# A nanobody against a plant methyltransferase, one side chain at a time

The surface this nanobody covered lay where a stretch of β-strand ran beside short helices, with hydrophobic side chains set among charged ones. It belonged to an S-adenosyl-L-methionine-dependent methyltransferase from a monocot (Liliopsida), possibly just one domain of the protein. Nothing here was measured: both the structures and the effects on binding were computed.

The target sequence: MVWSAENATQAYVRTLEAKNDSTSEPNVAEFISAMAAGNCSRLMIDVCENSAGPTTLALIAAAHQTGGRVICIVPTHDGLRASKATLGELASSVDLIVGDALTLFRSNVDVCSGMPDFVLVDCKMRWSENVFAAARQTMEDNGGKGVAVGYNAMRCHEIDRTELLPIGGGLRVTRVAEKTTRGRSKWVIKVDEYTGEEHVYRITAPRILGLGSDPI

The starting nanobody (VHH): QVQLVESGGGLVQTGGSLRLSCAASGRTFIIKTMGWFRQAPGKEREFVSSIILRYGTTFYANSVKGRFTISRDNAKNTVYLQMNSLKAEDTAVYYCAADKVRLRNARDPDVWDYWGQGTQVTVSS

The two are predicted to dock like this:
Amino acid sequence: MVWSAENATQAYVRTLEAKNDSTSEPNVAEFISAMAAGNCSRLMIDVCENSAGPTTLALIAAAHQTGGRVICIVPTHDGLRASKATLGELASSVDLIVGDALTLFRSNVDVCSGMPDFVLVDCKMRWSENVFAAARQTMEDNGGKGVAVGYNAMRCHEIDRTELLPIGGGLRVTRVAEKTTRGRSKWVIKVDEYTGEEHVYRITAPRILGLGSDPI
Amino acid sequence: QVQLVESGGGLVQTGGSLRLSCAASGRTFIIKTMGWFRQAPGKEREFVSSIILRYGTTFYANSVKGRFTISRDNAKNTVYLQMNSLKAEDTAVYYCAADKVRLRNARDPDVWDYWGQGTQVTVSS
Repeated sequence: MVWSAENATQAYVRTLEAKNDSTSEPNVAEFISAMAAGNCSRLMIDVCENSAGPTTLALIAAAHQTGGRVICIVPTHDGLRASKATLGELASSVDLIVGDALTLFRSNVDVCSGMPDFVLVDCKMRWSENVFAAARQTMEDNGGKGVAVGYNAMRCHEIDRTELLPIGGGLRVTRVAEKTTRGRSKWVIKVDEYTGEEHVYRITAPRILGLGSDPI
Repeated sequence: QVQLVESGGGLVQTGGSLRLSCAASGRTFIIKTMGWFRQAPGKEREFVSSIILRYGTTFYANSVKGRFTISRDNAKNTVYLQMNSLKAEDTAVYYCAADKVRLRNARDPDVWDYWGQGTQVTVSS
């Protein structure tokens, strides 16, 4: 899948407009939206601690650019009602699920057994490491491509070596590699010191192997 | 501004079949999910089945899997519940429900915003 700077830029701008606020730092949700849209994500999942929020709006904006689908997992029916209220008319743009994220990733329920290629996990949630691992496993079992992102990650990386991006409450970004590893990549944020604009870069190591596969 | 009207209820013997229909009218373009709940006397309303209209994705309570089938006709804004191999415990008032959100496996009645008046299904031995 080839990176799309146009999708990333348009999703970023759309997320800014959808938030319509001055109270939250503008770079976490917009950054997530750009990553999802730039990666041309087709099935995106937001695993929420309690209810949908700015990260869900970010994925909705990304889906507008990619033609993909957004699924939001919340743990309780109270969270689902709150999500409907927060999203307003945009609630019609997502699928909402009430359930335990671990169970949903491991069951035969088609929402998590499809081919998710972008998964967000709120690292504030209890058991967030188990949920993050389950999301990664699901993507690996489905042919092994996609991106897993943990947000609010400052709290869950004290013992792990996962690369932590210092944006908002911390972003943990992990690319799920295909079973046969070809061209690994990392995500790097550079901040323009003059304007404060954040730019997302994908760094890959060049690698040439025999007859190539035909990845999606 | 959405109205749901159920039909197809009635009396049937154990092992028999019924097909329920639920027609939506009014501002139907806002409806993304439709489904069925049922309530037996003295019991709480319980989830039976649902379908996401755009994708055709279906969900079932364990008690009805393999016996009941939900389907849709988007051109008519109607969903159907084909009930086969009916049992006495299937006796209940069956309610159509709908929502403007694509709800995946939402089993709590309080989540659903639109409701029909109900249709009685009675299964006699």

Residues are numbered sequentially along each chain, without an antibody numbering scheme. The binder's CDR3 loop made most of the starting contacts, lying along the target's strand at Asp95 to Ile97 and reaching helical residues His77, Leu80 and Lys84. A script chose the changes, and each mutant was built from and compared with the best design so far, called the template.

## p.Val101Pro

The binder's Val101, in CDR3, rested against Lys84, Ala91 and Leu96 of the target. The predicted consequence of proline here was a large loss in complex formation.

The mutant could not be placed on the target with confidence. Proline restricts the backbone and removes an amide hydrogen, which may have disturbed the loop just before it met the target's strand.

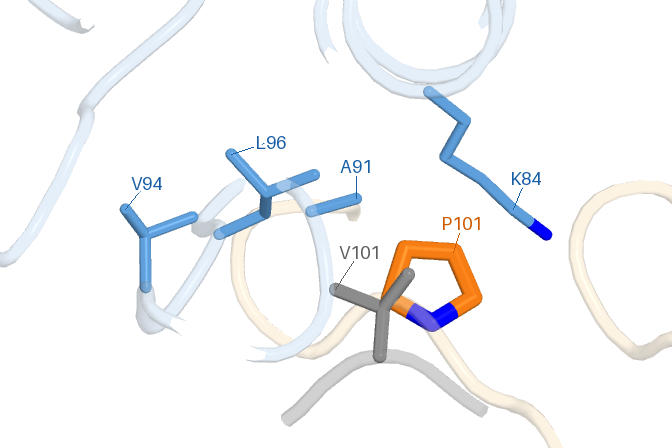
The p.Val101Pro mutant laid onto the earlier pose, with the old side chain gray, the new one orange, and target residues Lys84, Ala91, Val94 and Leu96 blue. Dashes in these pictures mark polar contacts in a single prediction; the discussion ignores those that don't recur across predictions.

## p.Arg104Lys

Further along CDR3, Arg104 touched the target's Asp95, Ile97 and Val111, formed a salt bridge with Asp95 and paired its backbone with Leu96. It also lay near the target's positively charged Arg69. With lysine, predicted affinity declined steeply from the template.

No reliable pose emerged. Lysine plausibly kept the repulsion from Arg69 while giving up the broad, flat guanidinium group that had helped offset it.

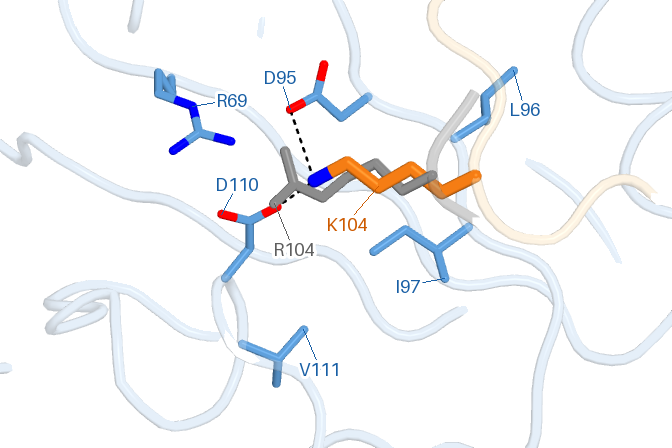
The p.Arg104Lys change with target residues Arg69, Asp95, Leu96, Ile97 and Val111.

## p.Val101Tyr

This mutant put tyrosine where the binder's valine met the target's Lys84, Ala91 and Leu96. Binding was predicted to be much poorer.

The position of the nanobody became uncertain. An aromatic ring was probably too bulky for a space between helices and strand that had accommodated valine.

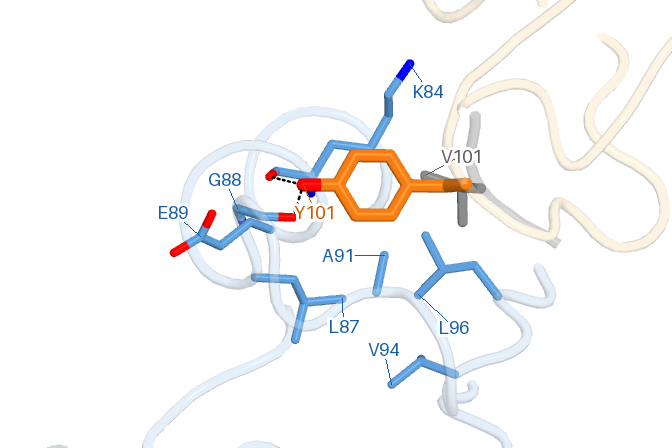
The p.Val101Tyr change among target residues including Lys84, Leu87, Ala91 and Leu96.

## p.Tyr55Phe

Tyr55, in the binder's CDR2, leaned on the target's Arg69. Incorporating phenylalanine, the same ring without its hydroxyl, was predicted to reduce affinity sharply.

There was no dependable complex to inspect. The hydroxyl may have suited these charged surroundings, although it had no identified hydrogen bond to the target.

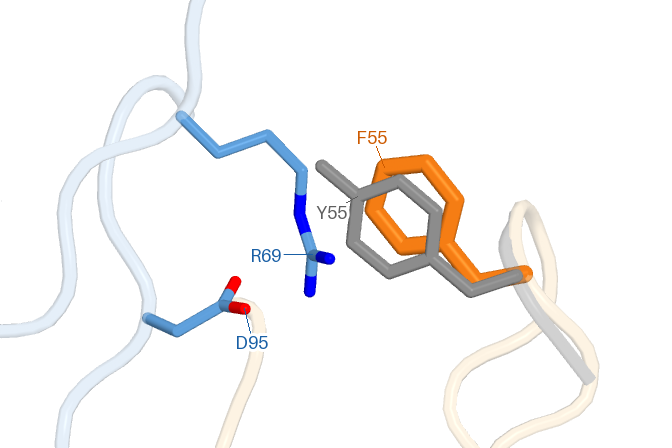
The p.Tyr55Phe change beside target residues Arg69 and Asp95.

## p.Arg104Ser

Here a small, neutral serine replaced the binder arginine that bridged to the target's Asp95, touched Ile97 and Val111, and lay close to Arg69. The computed effect on complex formation was a gain, and this mutant became the template.

Ser104 kept the backbone pairing with Leu96 and the contact with Ile97. The salt bridge disappeared, as did packing between the binder's Arg102 and the target's Val94. Removing a positive charge near Arg69 apparently outweighed these losses, consistent with lysine's poor showing.

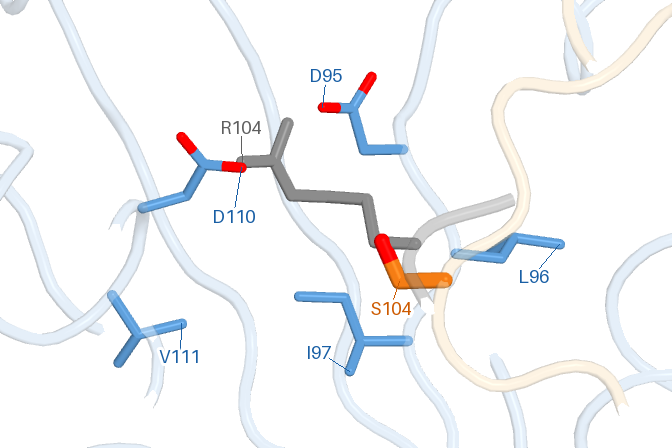
The p.Arg104Ser change with target residues Asp95, Leu96, Ile97 and Val111.

## p.Asn105Gln

The next binder residue, Asn105, hydrogen-bonded to the backbone of the target's Val98. Lengthening it to glutamine brought a decline in predicted affinity.

Gln105 lost that bond and made a backbone hydrogen bond to the target's His77 instead. The extra methylene probably carried the amide beyond the position where it could engage the strand.

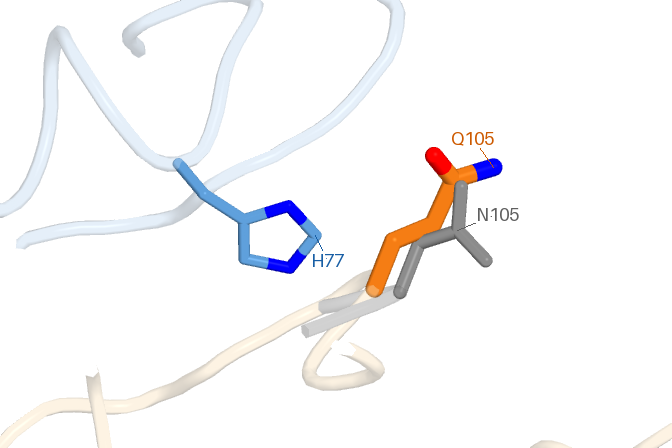
The p.Asn105Gln change near target His77, with the old binder laid onto the new pose.

## p.Asp113Ile

Late in CDR3, Asp113 formed a salt bridge with the target's Lys84. With isoleucine in its place, binding was expected to be far poorer.

The model gave no trustworthy arrangement for the complex. A hydrocarbon side chain cannot balance lysine's charge, so losing the salt bridge was the simplest explanation.

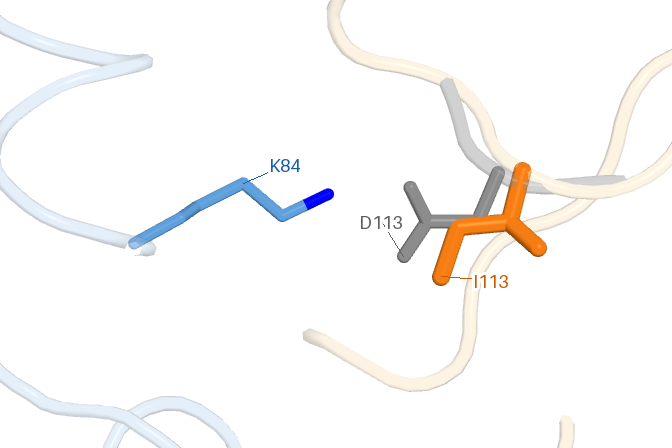
The p.Asp113Ile change opposite target Lys84.

## p.Tyr55Phe with Ser104

The binder's Tyr55 still lay against the target's Arg69 in the serine template. Incorporating phenylalanine in this background was predicted to cut affinity severely.

This time a pose was available, and Phe55 kept the contact with Arg69. The contacts therefore did not explain the drop, but both backgrounds suggested that the hydroxyl mattered.

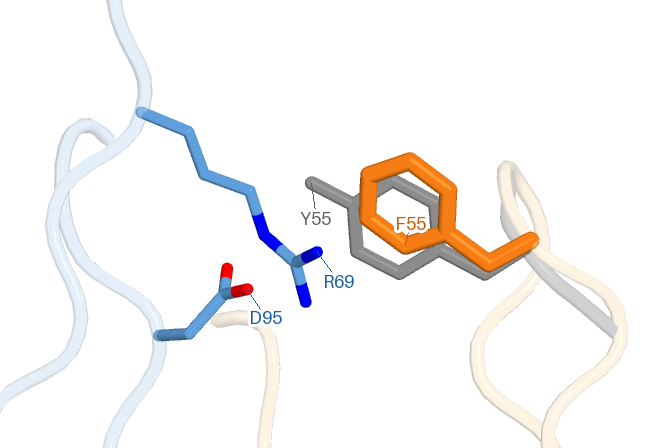
The p.Tyr55Phe change in the Ser104 background, with target Arg69 and Asp95.

## p.Asp108Glu

Asp108 of CDR3 touched His77 on a target helix. Extending it to glutamate produced a predicted gain in complex formation, and the change was carried forward.

Glu108 stayed against His77 and formed a salt bridge with the target's Arg81, which also gained a salt bridge from the binder's Asp110. The longer side chain may have fitted the helix better than aspartate, though how much the new charge pairing contributed was unclear.

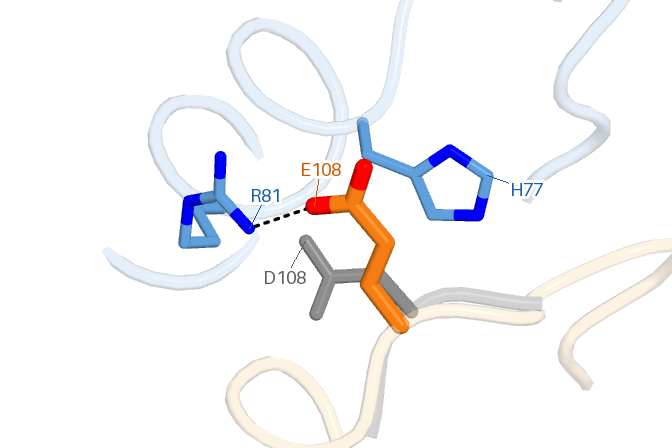
The p.Asp108Glu change with target residues His77 and Arg81.

## p.Lys100Ile

In this template, Lys100 of CDR3 made a salt bridge with the target's Glu89. With isoleucine, computed affinity fell far below the template's.

Ile100 merely grazed the target's Ser92, and the binder's Leu103 lost its packing against the target's Leu96. The change seemed both to remove a useful charge pair and to unsettle the loop further along.

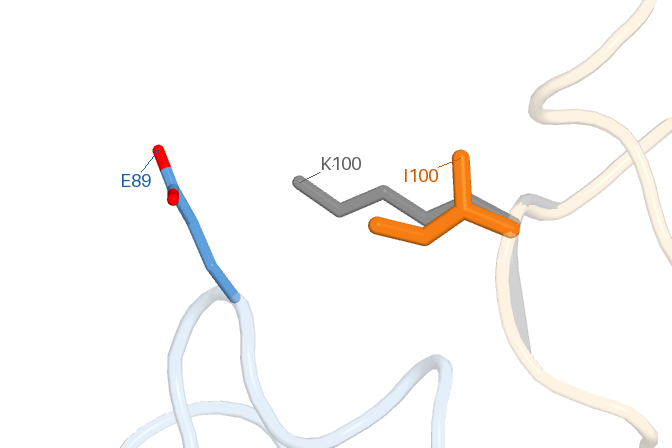
The p.Lys100Ile change near target Glu89.

## p.Ala106Thr

The binder's Ala106 only brushed the target's His77 and Leu80. With the larger threonine at this CDR3 position, binding was predicted to be much poorer.

Thr106 did pack against Leu80, but other contacts gave way. The binder's Leu103 left the target's Leu96, while Ser104 lost both its contact with the target's Ile97 and its backbone pairing with Val98. The branched side chain probably levered the loop away from the strand.

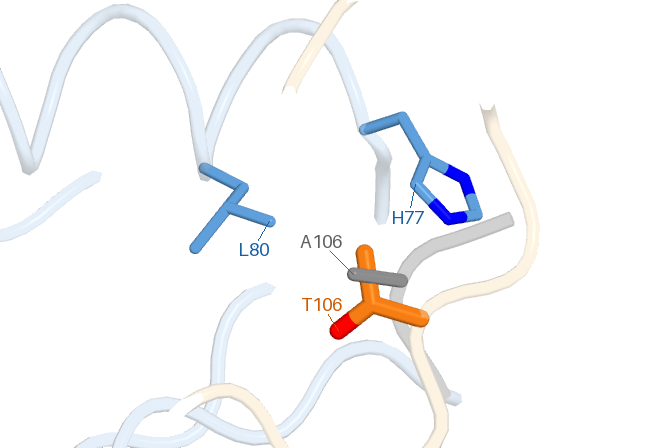
The p.Ala106Thr change beside target residues His77 and Leu80.

## p.Ala106Gly

Glycine removed the binder methyl group that lay lightly against the target's His77 and Leu80. Incorporating it was expected to reduce affinity greatly.

No convincing pose was found. Glycine may have made the loop too flexible. Together with threonine, it suggested that alanine maintained the loop's shape despite hardly touching the target.

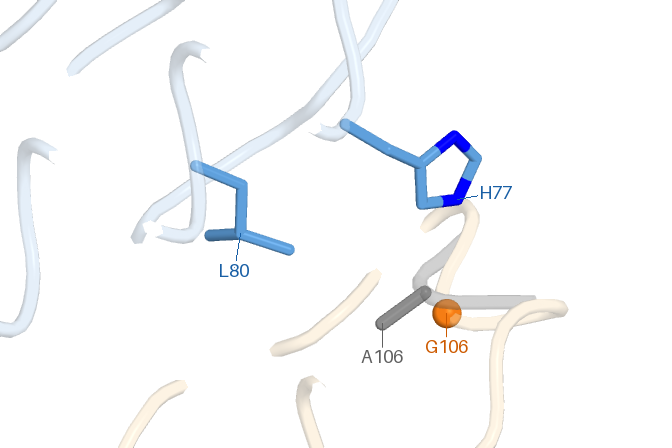
The p.Ala106Gly change beside target residues His77 and Leu80.

## p.Ser104Tyr

The binder's Ser104 paired its backbone with the target's Leu96 and Val98 and touched Ile97. For tyrosine, the predicted consequence was a gain in complex formation, making this the new template.

Tyr104 preserved the backbone pairing, spread across the target's Asp95, Leu96, Ile97 and Val111, and hydrogen-bonded to Arg69. The binder's Asn105 lost a backbone hydrogen bond to the target's His77. Tyrosine seemed to restore the coverage arginine had offered, while turning Arg69 from a repelling neighbor into a partner.

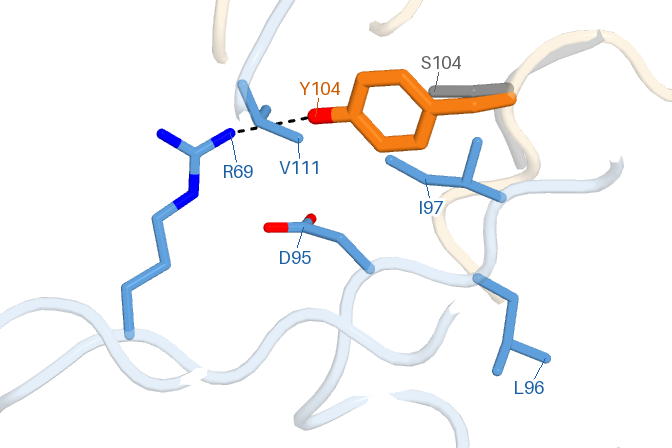
The p.Ser104Tyr change with target residues Arg69, Asp95, Leu96, Ile97 and Val111.

## p.Val101Pro with Tyr104 and Glu108

The binder's Val101 now contacted the target's Ala91 and Leu96. Proline in this background gave a decline in predicted affinity, though a milder one than before.

Pro101 touched both residues as well as the target's Lys84. The binder's Lys32 and Lys100 also reached the target's Ser92, and Arg102 paired its backbone with Val94. These added contacts did not account for the decline, which may have reflected backbone strain from proline.

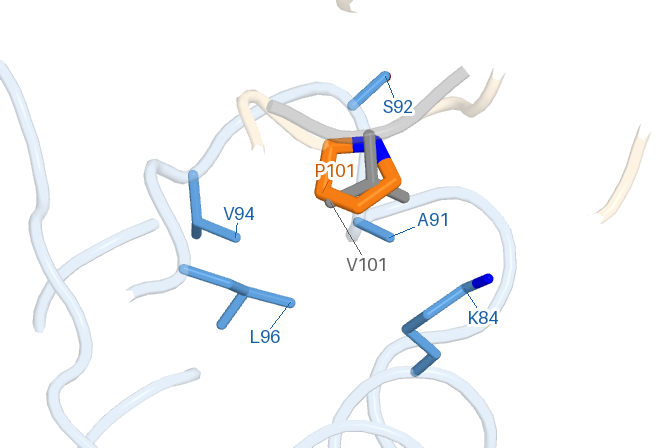
The p.Val101Pro change with target residues Lys84, Ala91, Ser92, Val94 and Leu96.

## p.Thr57Ser

Thr57, in the binder's CDR2, had no consistent contact with the target. With serine, binding was expected to be comparable, and the template was retained.

Ser57 formed a hydrogen bond to the target's Asp110. At the edge of an interface, such a bond may do little more than replace one with water.

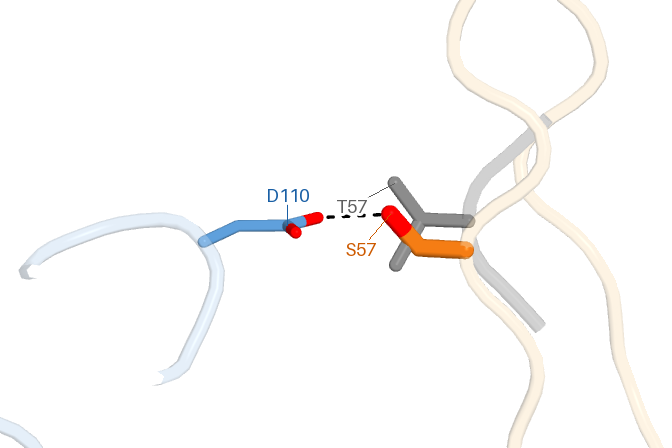
The p.Thr57Ser change near target Asp110.

## p.Glu108Val

The binder's Glu108 lay against the target's His77 and formed a salt bridge with Arg81. Incorporating valine was predicted to leave affinity about the same, so glutamate stayed.

Val108 kept the His77 contact without the salt bridge. Meanwhile, His77 gained a backbone hydrogen bond from the binder's Asn105 and packing from Arg107. These may have compensated, or the bridge may have contributed little. Either way, the position did not appear to require a charge.

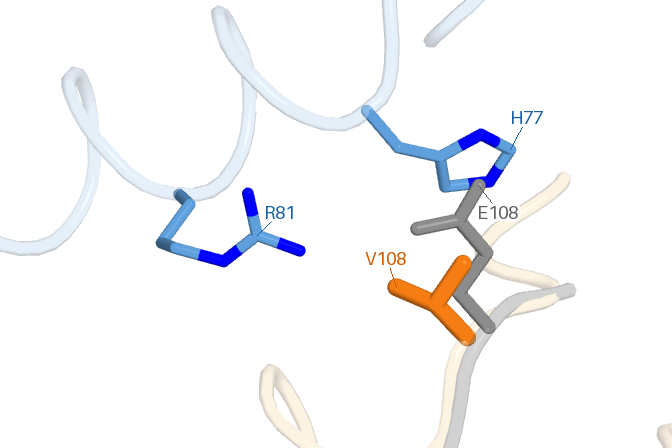
The p.Glu108Val change with target residues His77 and Arg81.

## The final design

The best design was the template produced by p.Ser104Tyr. It differed from the start by p.Arg104Tyr, reached through serine, and p.Asp108Glu. It was predicted to bind far better than the starting nanobody, with a confidently modelled interface.

The final sequence: QVQLVESGGGLVQTGGSLRLSCAASGRTFIIKTMGWFRQAPGKEREFVSSIILRYGTTFYANSVKGRFTISRDNAKNTVYLQMNSLKAEDTAVYYCAADKVRLYNAREPDVWDYWGQGTQVTVSS

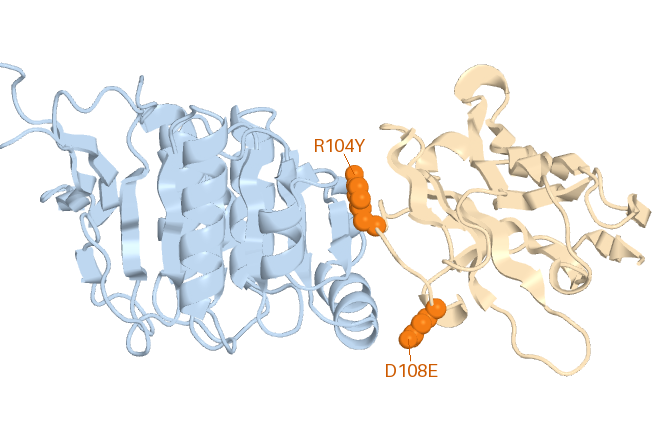
The whole final complex, with the target pale blue, the binder pale orange, and the side chains that differ from the start as orange spheres.

## What this target wants

The predictions favored a CDR3 running along the target's strand, with binder residues 102 and 104 pairing backbone to backbone and Asn105 reaching the backbone of the target's Val98. At binder position 104, they favored a neutral side chain over a positive one, above all tyrosine, which could cover Ile97 and hydrogen-bond to Arg69. Binder Tyr55, also against Arg69, did better with its hydroxyl.

Around the strand, the preferred design placed compact Val101 against the target's Ala91 and Leu96, and the binder's Leu103 and Val111 against Leu80. It matched target Lys84 with binder Asp99 and Asp113, target Asp95 with Arg102, and target Arg81 with Glu108 and Asp110. Position 108 was more forgiving, accepting glutamate or valine against His77.

The predictions argued against proline or a bulky ring at binder position 101, a longer amide at 105, either enlarging or removing the methyl at 106, and replacing Lys100 or Asp113 with isoleucine. New contacts alone were a poor guide: the favored changes improved the local fit while keeping the loop paired with the target's strand.